# Reshaping an antibody interface against a bacterial KTSC domain

Target, a bacterial KTSC domain-containing protein: MEQYANLNGHSGVMRYEISEDAIEIIFNDRSTYLYNAEKPGVKAVAEMQRLARIGMGLETYIQRHVRSDYFRKIR

Starting antibody Fv: VH: QVQLVQSGAEVKKPGASVKVSCKASGYTFTKFGIHWVRQAPGQGLEWMGRISIRSGDTKYAPRLQDRVTMTRDTSTSTVYMELSSLRSEDTAVYYCARYHLFSLDYWGQGTTVTVSS VL: DVVMTQSPLSLPVTLGQPASISCKSSQSLLYHDEIYLLNWFQQRPGQSPRRLIYWASLRDSGVPDRFSGSGSGTDFTLKISRVEAEDVGVYYCMQSLQAPYTFGQGTRLEIK

Co-folded model of the target and the binder:
């Protein structure tokens, strides 16, 4: 798990883990979601991975383009 | 920094086997598969196969399927490619590469294998 | 197997001028949502391949913006807007839609 830089200081994203075709995200309320090529799809996953590495815009992207289309809620 | 560091050059005789290692660092090893690609002297690139690190599952190029074996050791973050029944045409530089988003994003430095009588 | 054909195989270019490399596949490389699984690699003399472009048009991190990829279906192009001395090497396209992954023959770019 890597720390989300949270460059704006207002994101609820805390940590993330990037894999070859997926991203796992831990939010500040301790909820954890898995996003993969099946849900929401590889195009969205690639953008989420890019934004995670940047440390800005990830939560906004999820809210606008992914919403509840996660593959699995882990916690 | 993502790095893939391969074992050193090998000189082999026809009929022998070679086992090349690829040690990964700078990322979570089990989250990305590893592919192997070789390049004969003065030639282009040939895909040999891949291994899923998480599951250990493999897929090999049909031309090599009966001679190649790929394994991994998660305790050392290392992948191995073994090629048996070596022939002179197996003389090549062998590369490992990391699989990411249907592509090969980071490559090892290459391992020269020379097969000569 | 998917056959990948590059042209030209040898590409002498004057410094500062554009360069263009074609890659054609024997079948469509379409995956989903207009994603084409076509990759471009650069191999400088004596070095390992380096990814430049994936998904036909996405530039990898740290790749100068003078490199661009385009194309769809079976026809793909790598362009260098202004060739620099460090661009000397061999360029390969690769399809990653289905195993075995296959490469073009390579295009040798050299400064004339």
């Amino acid at each position: 798990m890597e720390q989300y830089a949270n460059l704006n200081g207002h994101s609820g994203v805390m940590r993330y883990e990037i894999s070859e075709d997926a991203i796992e995200i831990i939010f500040n309320d301790r909820s954890t979601y898995l996003y993969n090529a099946e849900k929401p799809g590889v195009k969205a996953v690639a953008e989420m991975q890019r934004l995670a590495r940047i440390g800005m815009g990830l939560e906004t992207y999820i809210q606008r383009h992914v919403r509840s289309d996660y593959f699995r809620k882990i916690r | 920094q993502v790095q893939l560091v391969q074992s050193g050059a090998e000189v082999k005789k026809p009929g022998a086997s070679v086992k090349v290692s690829c040690k990964a660092s700078g990322y979570t090893f089990t989250k990305f598969g590893i592919h192997w690609v070789r390049q004969a002297p003065g030639q282009g690139l040939e895909w040999m196969g891949r291994i899923s690190i998480r599951s250990g599952d493999t897929k090999y190029a049909p031309r090599l399927q009966d001679r190649v074996t790929m394994t991994r050791d998660t305790s050392t973050s290392t992948v191995y490619m073994e090629l048996s029944s070596l022939r002179s045409e197996d003389t090549a530089v062998y590369y490992c590469a990391r699989y990411h988003l249907f592509s090969l994003d980071y490559w090892g430095q290459g391992t020269t294998v020379t097969v000569s009588s | 197997d998917v056959v990948m054909t590059q042209s030209p195989l040898s590409l002498p270019v004057t410094l500062g001028q554009p360069a263009s490399i074609s890659c054609k596949s024997s079948q469509s490389l379409l995956y989903h949502d207009e994603i084409y699984l076509l990759n471009w690699f650069q191999q400088r003399p004596g070095q390992s391949p380096r990814r430049l472009i994936y998904w036909a048009s996405l530039r990898d991190s740290g790749v100068p913006d003078r490199f661009s990829g385009s194309g769809s279906g079976t026809d793909f192009t790598l362009k260098i807007s202004r060739v620099e001395a460090e661009d000397v090497g061999v360029y390969y396209c690769m399809q990653s839609l289905q195993a075995p992954y296959t490469f073009g023959q390579g295009t040798r770019l050299e400064i004339k």

Antibody residues are marked VH or VL and numbered sequentially along each chain; unmarked residues belong to the target. Every structure and binding effect described here was predicted by computer, not measured in a laboratory.

The site had two parts. A strand running from Glu17 to Ser19 led into a loop bearing Glu20, where the first and third VH binding loops converged. Nearby, the helical residues Val42, Lys43, Ala46 and Gln49 met the third VH loop and aromatic side chains from VL.

## 1. VH p.Phe32Pro

In the first VH loop, the ring of VH Phe32 lay against Ile18, Ser19 and Glu20. With proline there, computed binding went down sharply, and no reliable pose emerged. Proline probably cost the aromatic packing and constrained a backbone that bonded to Glu20 on either side.

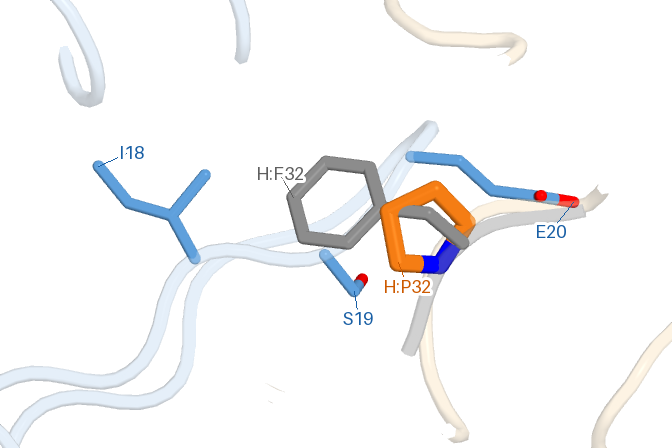
VH p.Phe32Pro laid onto the earlier pose, with the old side chain gray, the new one orange, and target Ile18, Ser19 and Glu20 blue. Each close-up shows one of several predicted models, with close polar atoms joined by dashes; the text goes by what most predictions agree on, which may be fewer bonds.

## 2. VH p.Lys31Arg/p.Leu101Tyr

VH Lys31 touched Ser19, while VH Leu101, in the third loop, touched Ala46; both made backbone hydrogen bonds with Glu20. The design scored far below the start and could not be placed with confidence. Tyrosine may have been too bulky, but the two changes could not be separated here.

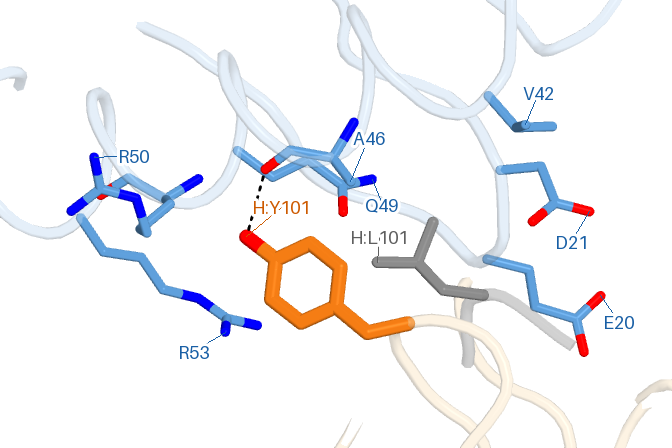
VH p.Leu101Tyr with nearby target residues, including Glu20, Asp21, Ala46 and Gln49.

## 3. VH p.Phe32Arg/p.Tyr99Lys

VH Phe32 covered Ile18 through Glu20, and VH Tyr99, in the third loop, leaned on Glu20. Replacing both was predicted to be severely damaging. No dependable pose remained, suggesting that positive charge near this acidic patch could not make up for losing both rings.

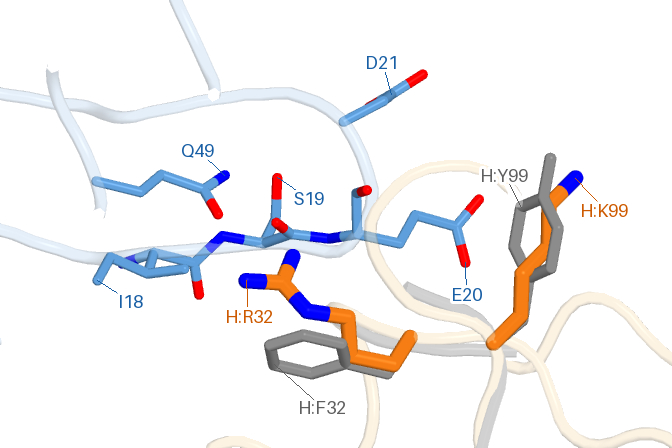
VH p.Phe32Arg/p.Tyr99Lys laid onto the earlier pose, beside target Ile18 through Asp21 and Gln49.

## 4. VH p.Lys31Asn

VH Lys31 rested on Ser19 and paired its backbone with that of Glu20. With asparagine, the modelled interface improved, making this the best design so far. VH Asn31 kept those contacts and added hydrogen bonds to Glu17 and the Ile18 backbone. Its short amide, able to both donate and accept hydrogen bonds, probably suited the strand better than a long, flexible lysine.

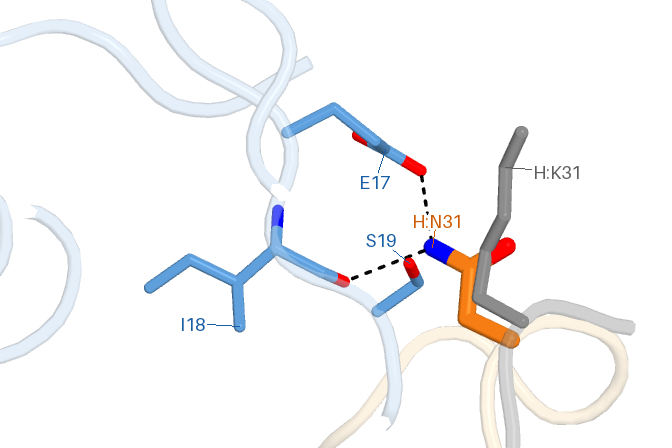
VH p.Lys31Asn beside target Glu17, Ile18 and Ser19.

## 5. VH p.Asn31Tyr

Tyrosine next replaced VH Asn31, which bonded to Glu17, Ile18 and Glu20 and touched Ser19. The change was predicted to impair binding, so asparagine stayed. The ring lay against Ile18 and Arg53 in a shifted pose, with only the Glu20 bond preserved at this position. VH Arg54 and VH Leu101 gained contacts, but VH Thr28 lost Glu17 and VH Phe32 left Ile18 and Ser19. The new packing apparently did not repay a looser hold on the strand.

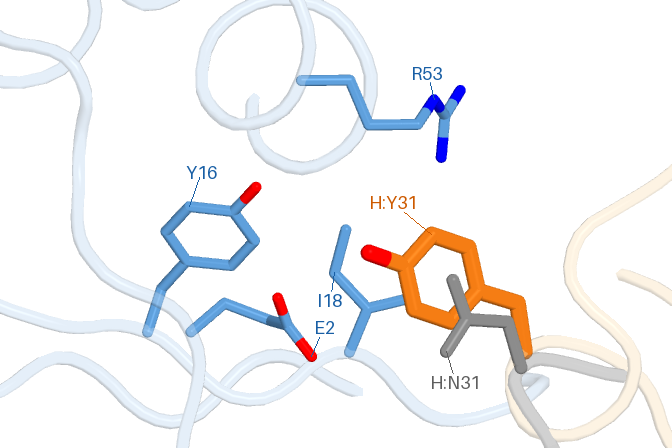
VH p.Asn31Tyr near target Tyr16, Ile18 and Arg53, with the old binder laid onto the new pose.

## 6. VL p.His32Lys

VL His32, in the first VL loop, had no persistent contact with the target. Computed binding went up with lysine, which was carried forward alongside VH Asn31. Lysine found no lasting partner either, so the contacts did not explain the gain.

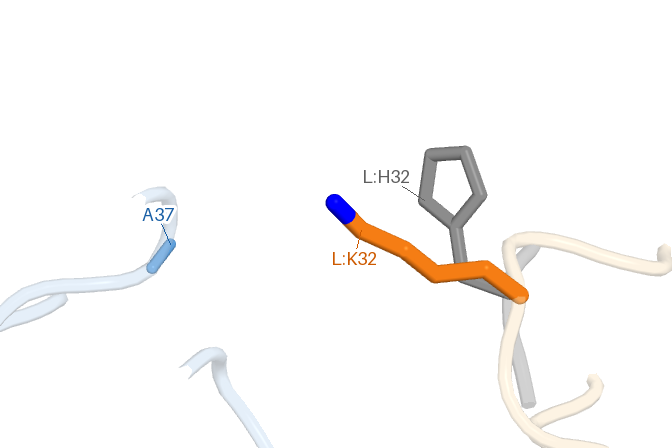
VL p.His32Lys with target Ala37.

## 7. VL p.Tyr101Phe

VL Tyr101 sat in the third VL loop without consistently touching the target. Removing its hydroxyl was predicted to be tolerated, but brought no clear gain and was not kept. Phenylalanine also stayed out of contact, so the hydroxyl probably mattered little.

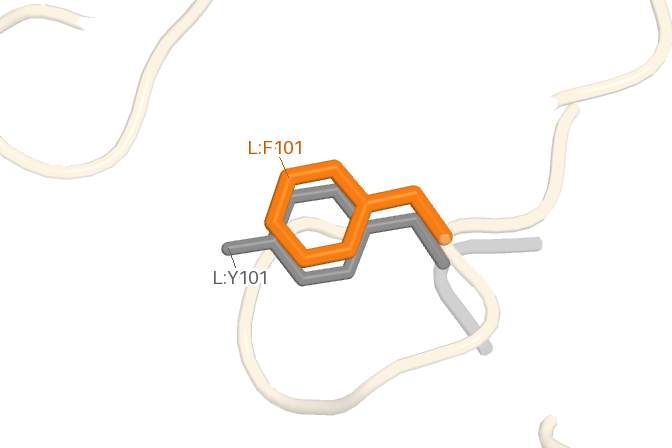
VL p.Tyr101Phe, with no target residue close enough to draw.

## 8. VH p.Asn31Leu/VL p.Trp55Lys

VH Asn31 bonded to the strand, while VL Trp55, in the second VL loop, covered Val42, Lys43 and Ala46. The pair scored far below the best design so far and gave no trustworthy pose. Leucine lacks the amide, and lysine put a positive charge near Lys43 in place of a broad ring; either or both could have been responsible.

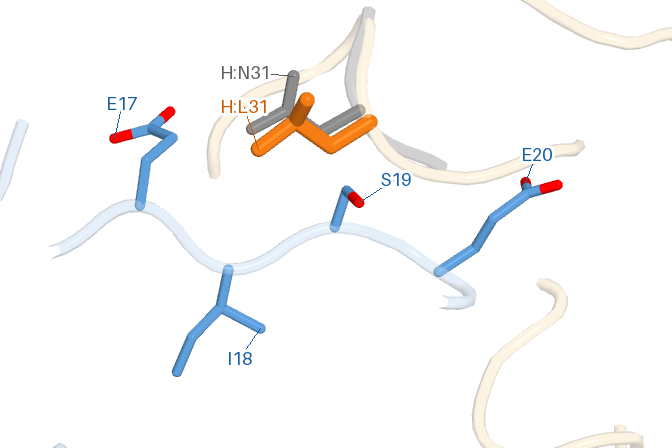
VH p.Asn31Leu laid onto the earlier pose, beside target Glu17 through Glu20.

## 9. VH p.Leu101Tyr

VH Leu101, which touched Ala46 and bonded to the Glu20 backbone, was now changed alone. Computed binding went down steeply. Yet tyrosine kept the backbone bond, pressed against Glu20, Asp21, Val45, Ala46 and Gln49, and hydrogen-bonded to the last three. These richer contacts did not explain the loss, though crowding or the cost of burying polar groups might. This change alone could plausibly have accounted for the outcome of design 2.

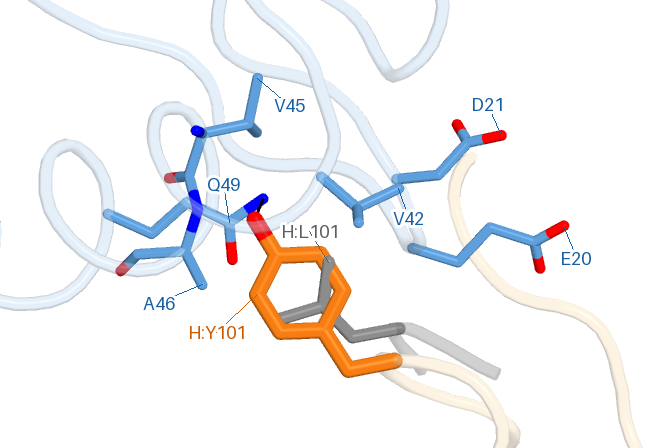
VH p.Leu101Tyr among target Glu20, Asp21, Val42, Val45, Ala46 and Gln49.

## 10. VH p.Asn31Ile/VL p.Tyr31Met

VH Asn31 hydrogen-bonded to Glu17 and Ile18, and VL Tyr31 lay on Val42. With both replaced, the modelled interface deteriorated markedly. Methionine touched Ala37 and Val42, while isoleucine met Ile18 and Ser19 without the amide's bonds. As in design 5, VH Thr28 and VH Phe32 lost their strand contacts, although VH Arg54 gained a salt bridge to Glu17. That pattern again pointed to the lost amide, but methionine may have contributed.

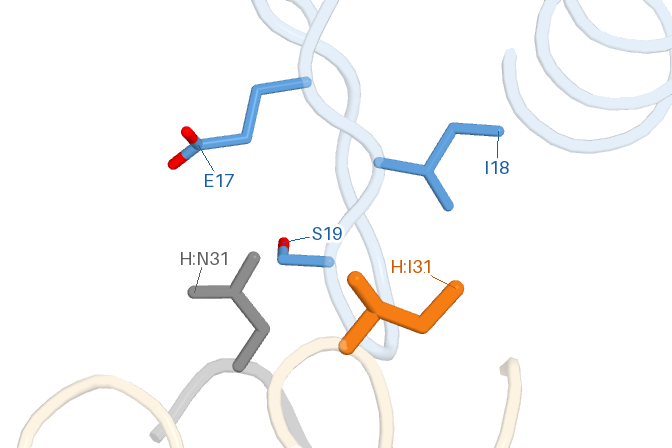
VH p.Asn31Ile beside target Glu17, Ile18 and Ser19.

## 11. VH p.Arg54Lys/VL p.Lys32Gln

VH Arg54, in the second VH loop, only grazed Ser19, and VL Lys32 had no regular partner. The pair scored about level with the best design so far and was not adopted. VH Lys54 made no lasting contact, and VL Gln32 just brushed Ala37 and Val42. Unless the changes offset each other, positive charge at VL position 32 seemed dispensable.

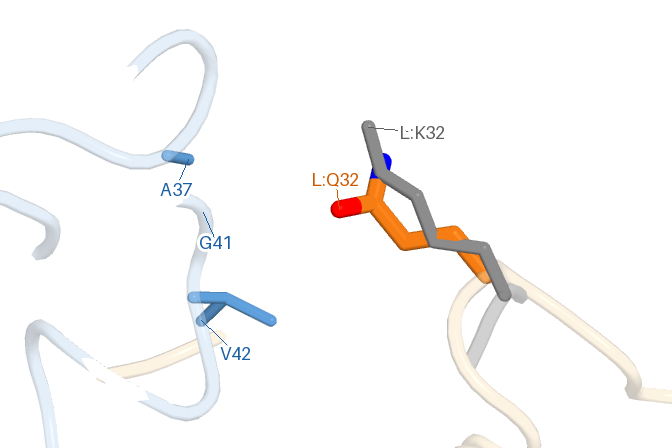
VL p.Lys32Gln near target Ala37, Gly41 and Val42.

## 12. VL p.Ile35Arg

VL Ile35, in the first VL loop, rested against Lys43. Arginine was predicted to impair binding severely. It still touched Lys43 but brought like charges close together, making repulsion the likely cause.

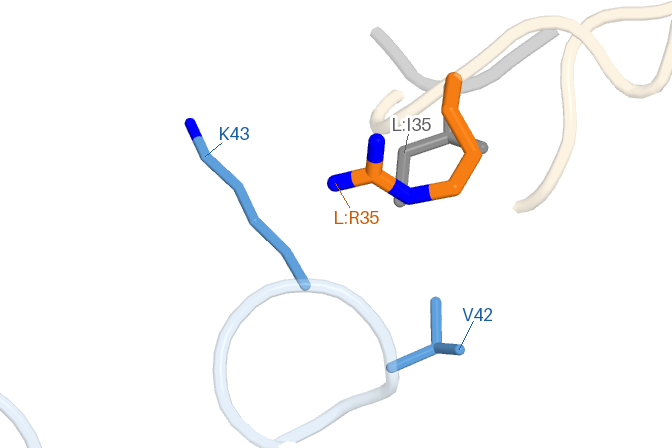
VL p.Ile35Arg beside target Val42 and Lys43.

## 13. VH p.His100Arg/VL p.Lys32Tyr

VH His100 lay against Glu20 and hydrogen-bonded to Gln49, whereas VL Lys32 made no stable contact. Together the changes were predicted to be highly damaging, leaving no convincing pose. Arginine may have been repelled by Arg53, which had been close to VH Arg98 in the starting design, but a role for tyrosine could not be excluded.

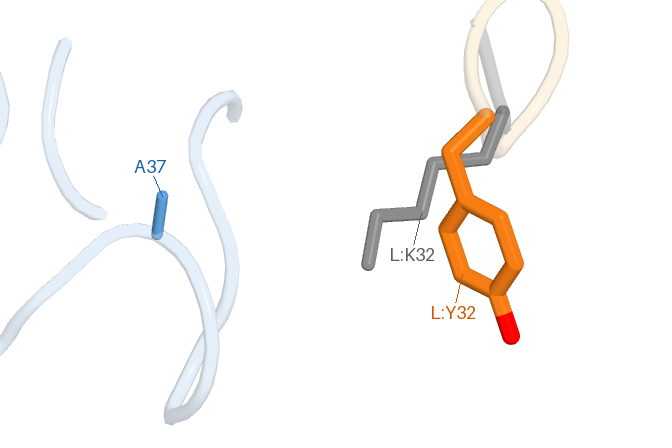
VL p.Lys32Tyr laid onto the earlier pose, near target Ala37.

## 14. VH p.Tyr99Lys/p.His100Met

VH Tyr99 and VH His100 both touched Glu20, and the histidine also bonded to Gln49. This pair was predicted to be advantageous and became the best design so far. Both new side chains stayed against Glu20; lysine added a salt bridge to it, while methionine gave up the Gln49 bond. The charge pairing was a plausible source of the gain, though neither change was tested alone. The same lysine had appeared in design 3, suggesting that the trouble there involved replacing VH Phe32 or lacking VH Met100.

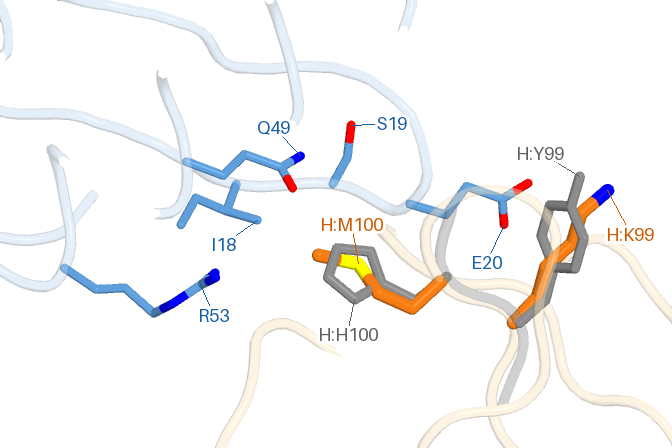
VH p.Tyr99Lys/p.His100Met with target Ile18, Ser19, Glu20, Gln49 and Arg53.

## 15. VH p.Thr28Ile

VH Thr28, in the first loop, hydrogen-bonded to Glu17. Computed binding was essentially unchanged with isoleucine, so threonine remained. Isoleucine rested against Glu17 instead, and that packing may have balanced the lost bond.

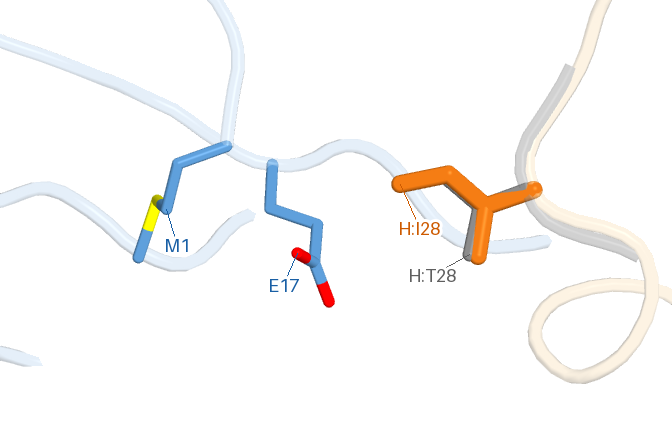
VH p.Thr28Ile near target Met1 and Glu17.

## The final design and the target's preferences

Design 14 was the best overall: VH: QVQLVQSGAEVKKPGASVKVSCKASGYTFTNFGIHWVRQAPGQGLEWMGRISIRSGDTKYAPRLQDRVTMTRDTSTSTVYMELSSLRSEDTAVYYCARKMLFSLDYWGQGTTVTVSS VL: DVVMTQSPLSLPVTLGQPASISCKSSQSLLYKDEIYLLNWFQQRPGQSPRRLIYWASLRDSGVPDRFSGSGSGTDFTLKISRVEAEDVGVYYCMQSLQAPYTFGQGTRLEIK

It carried VH p.Lys31Asn/p.Tyr99Lys/p.His100Met and VL p.His32Lys. It scored far above the start, with a confidently modelled interface.

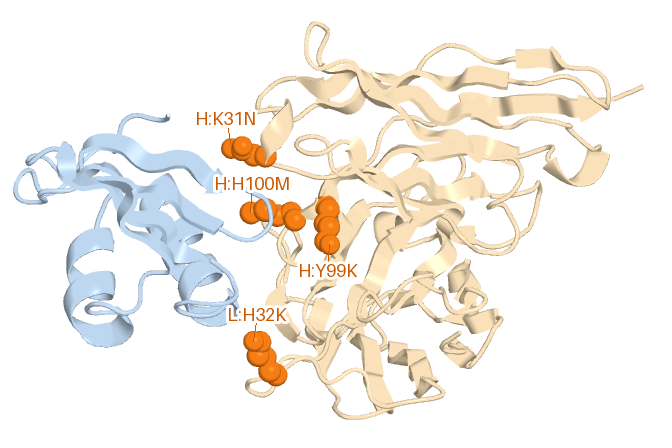
The final complex, with the target pale blue, the binder pale orange and side chains that differ from the start as orange spheres.

The predictions favored a binder built around Glu20, held by backbone hydrogen bonds from VH Asn31, VH Gly33 and VH Leu101. They preferred a salt-bridging lysine at VH 99 paired with methionine at VH 100. Along the strand, they favored a small hydrogen-bonding amide at VH 31 and retention of the aromatic ring at VH 32.

On the helical side, they favored leucine at VH 101 against Ala46, with hydrophobic cover around Val42 and Lys43 from VH Phe102, VL Tyr31, VL Ile35 and VL Trp55. Lysine was preferred to histidine at VL 32, for no evident reason. The predictions argued against positive charge beside Lys43, proline at VH 32, and tyrosine at VH 31 or VH 101, even where the larger side chain touched more of the target.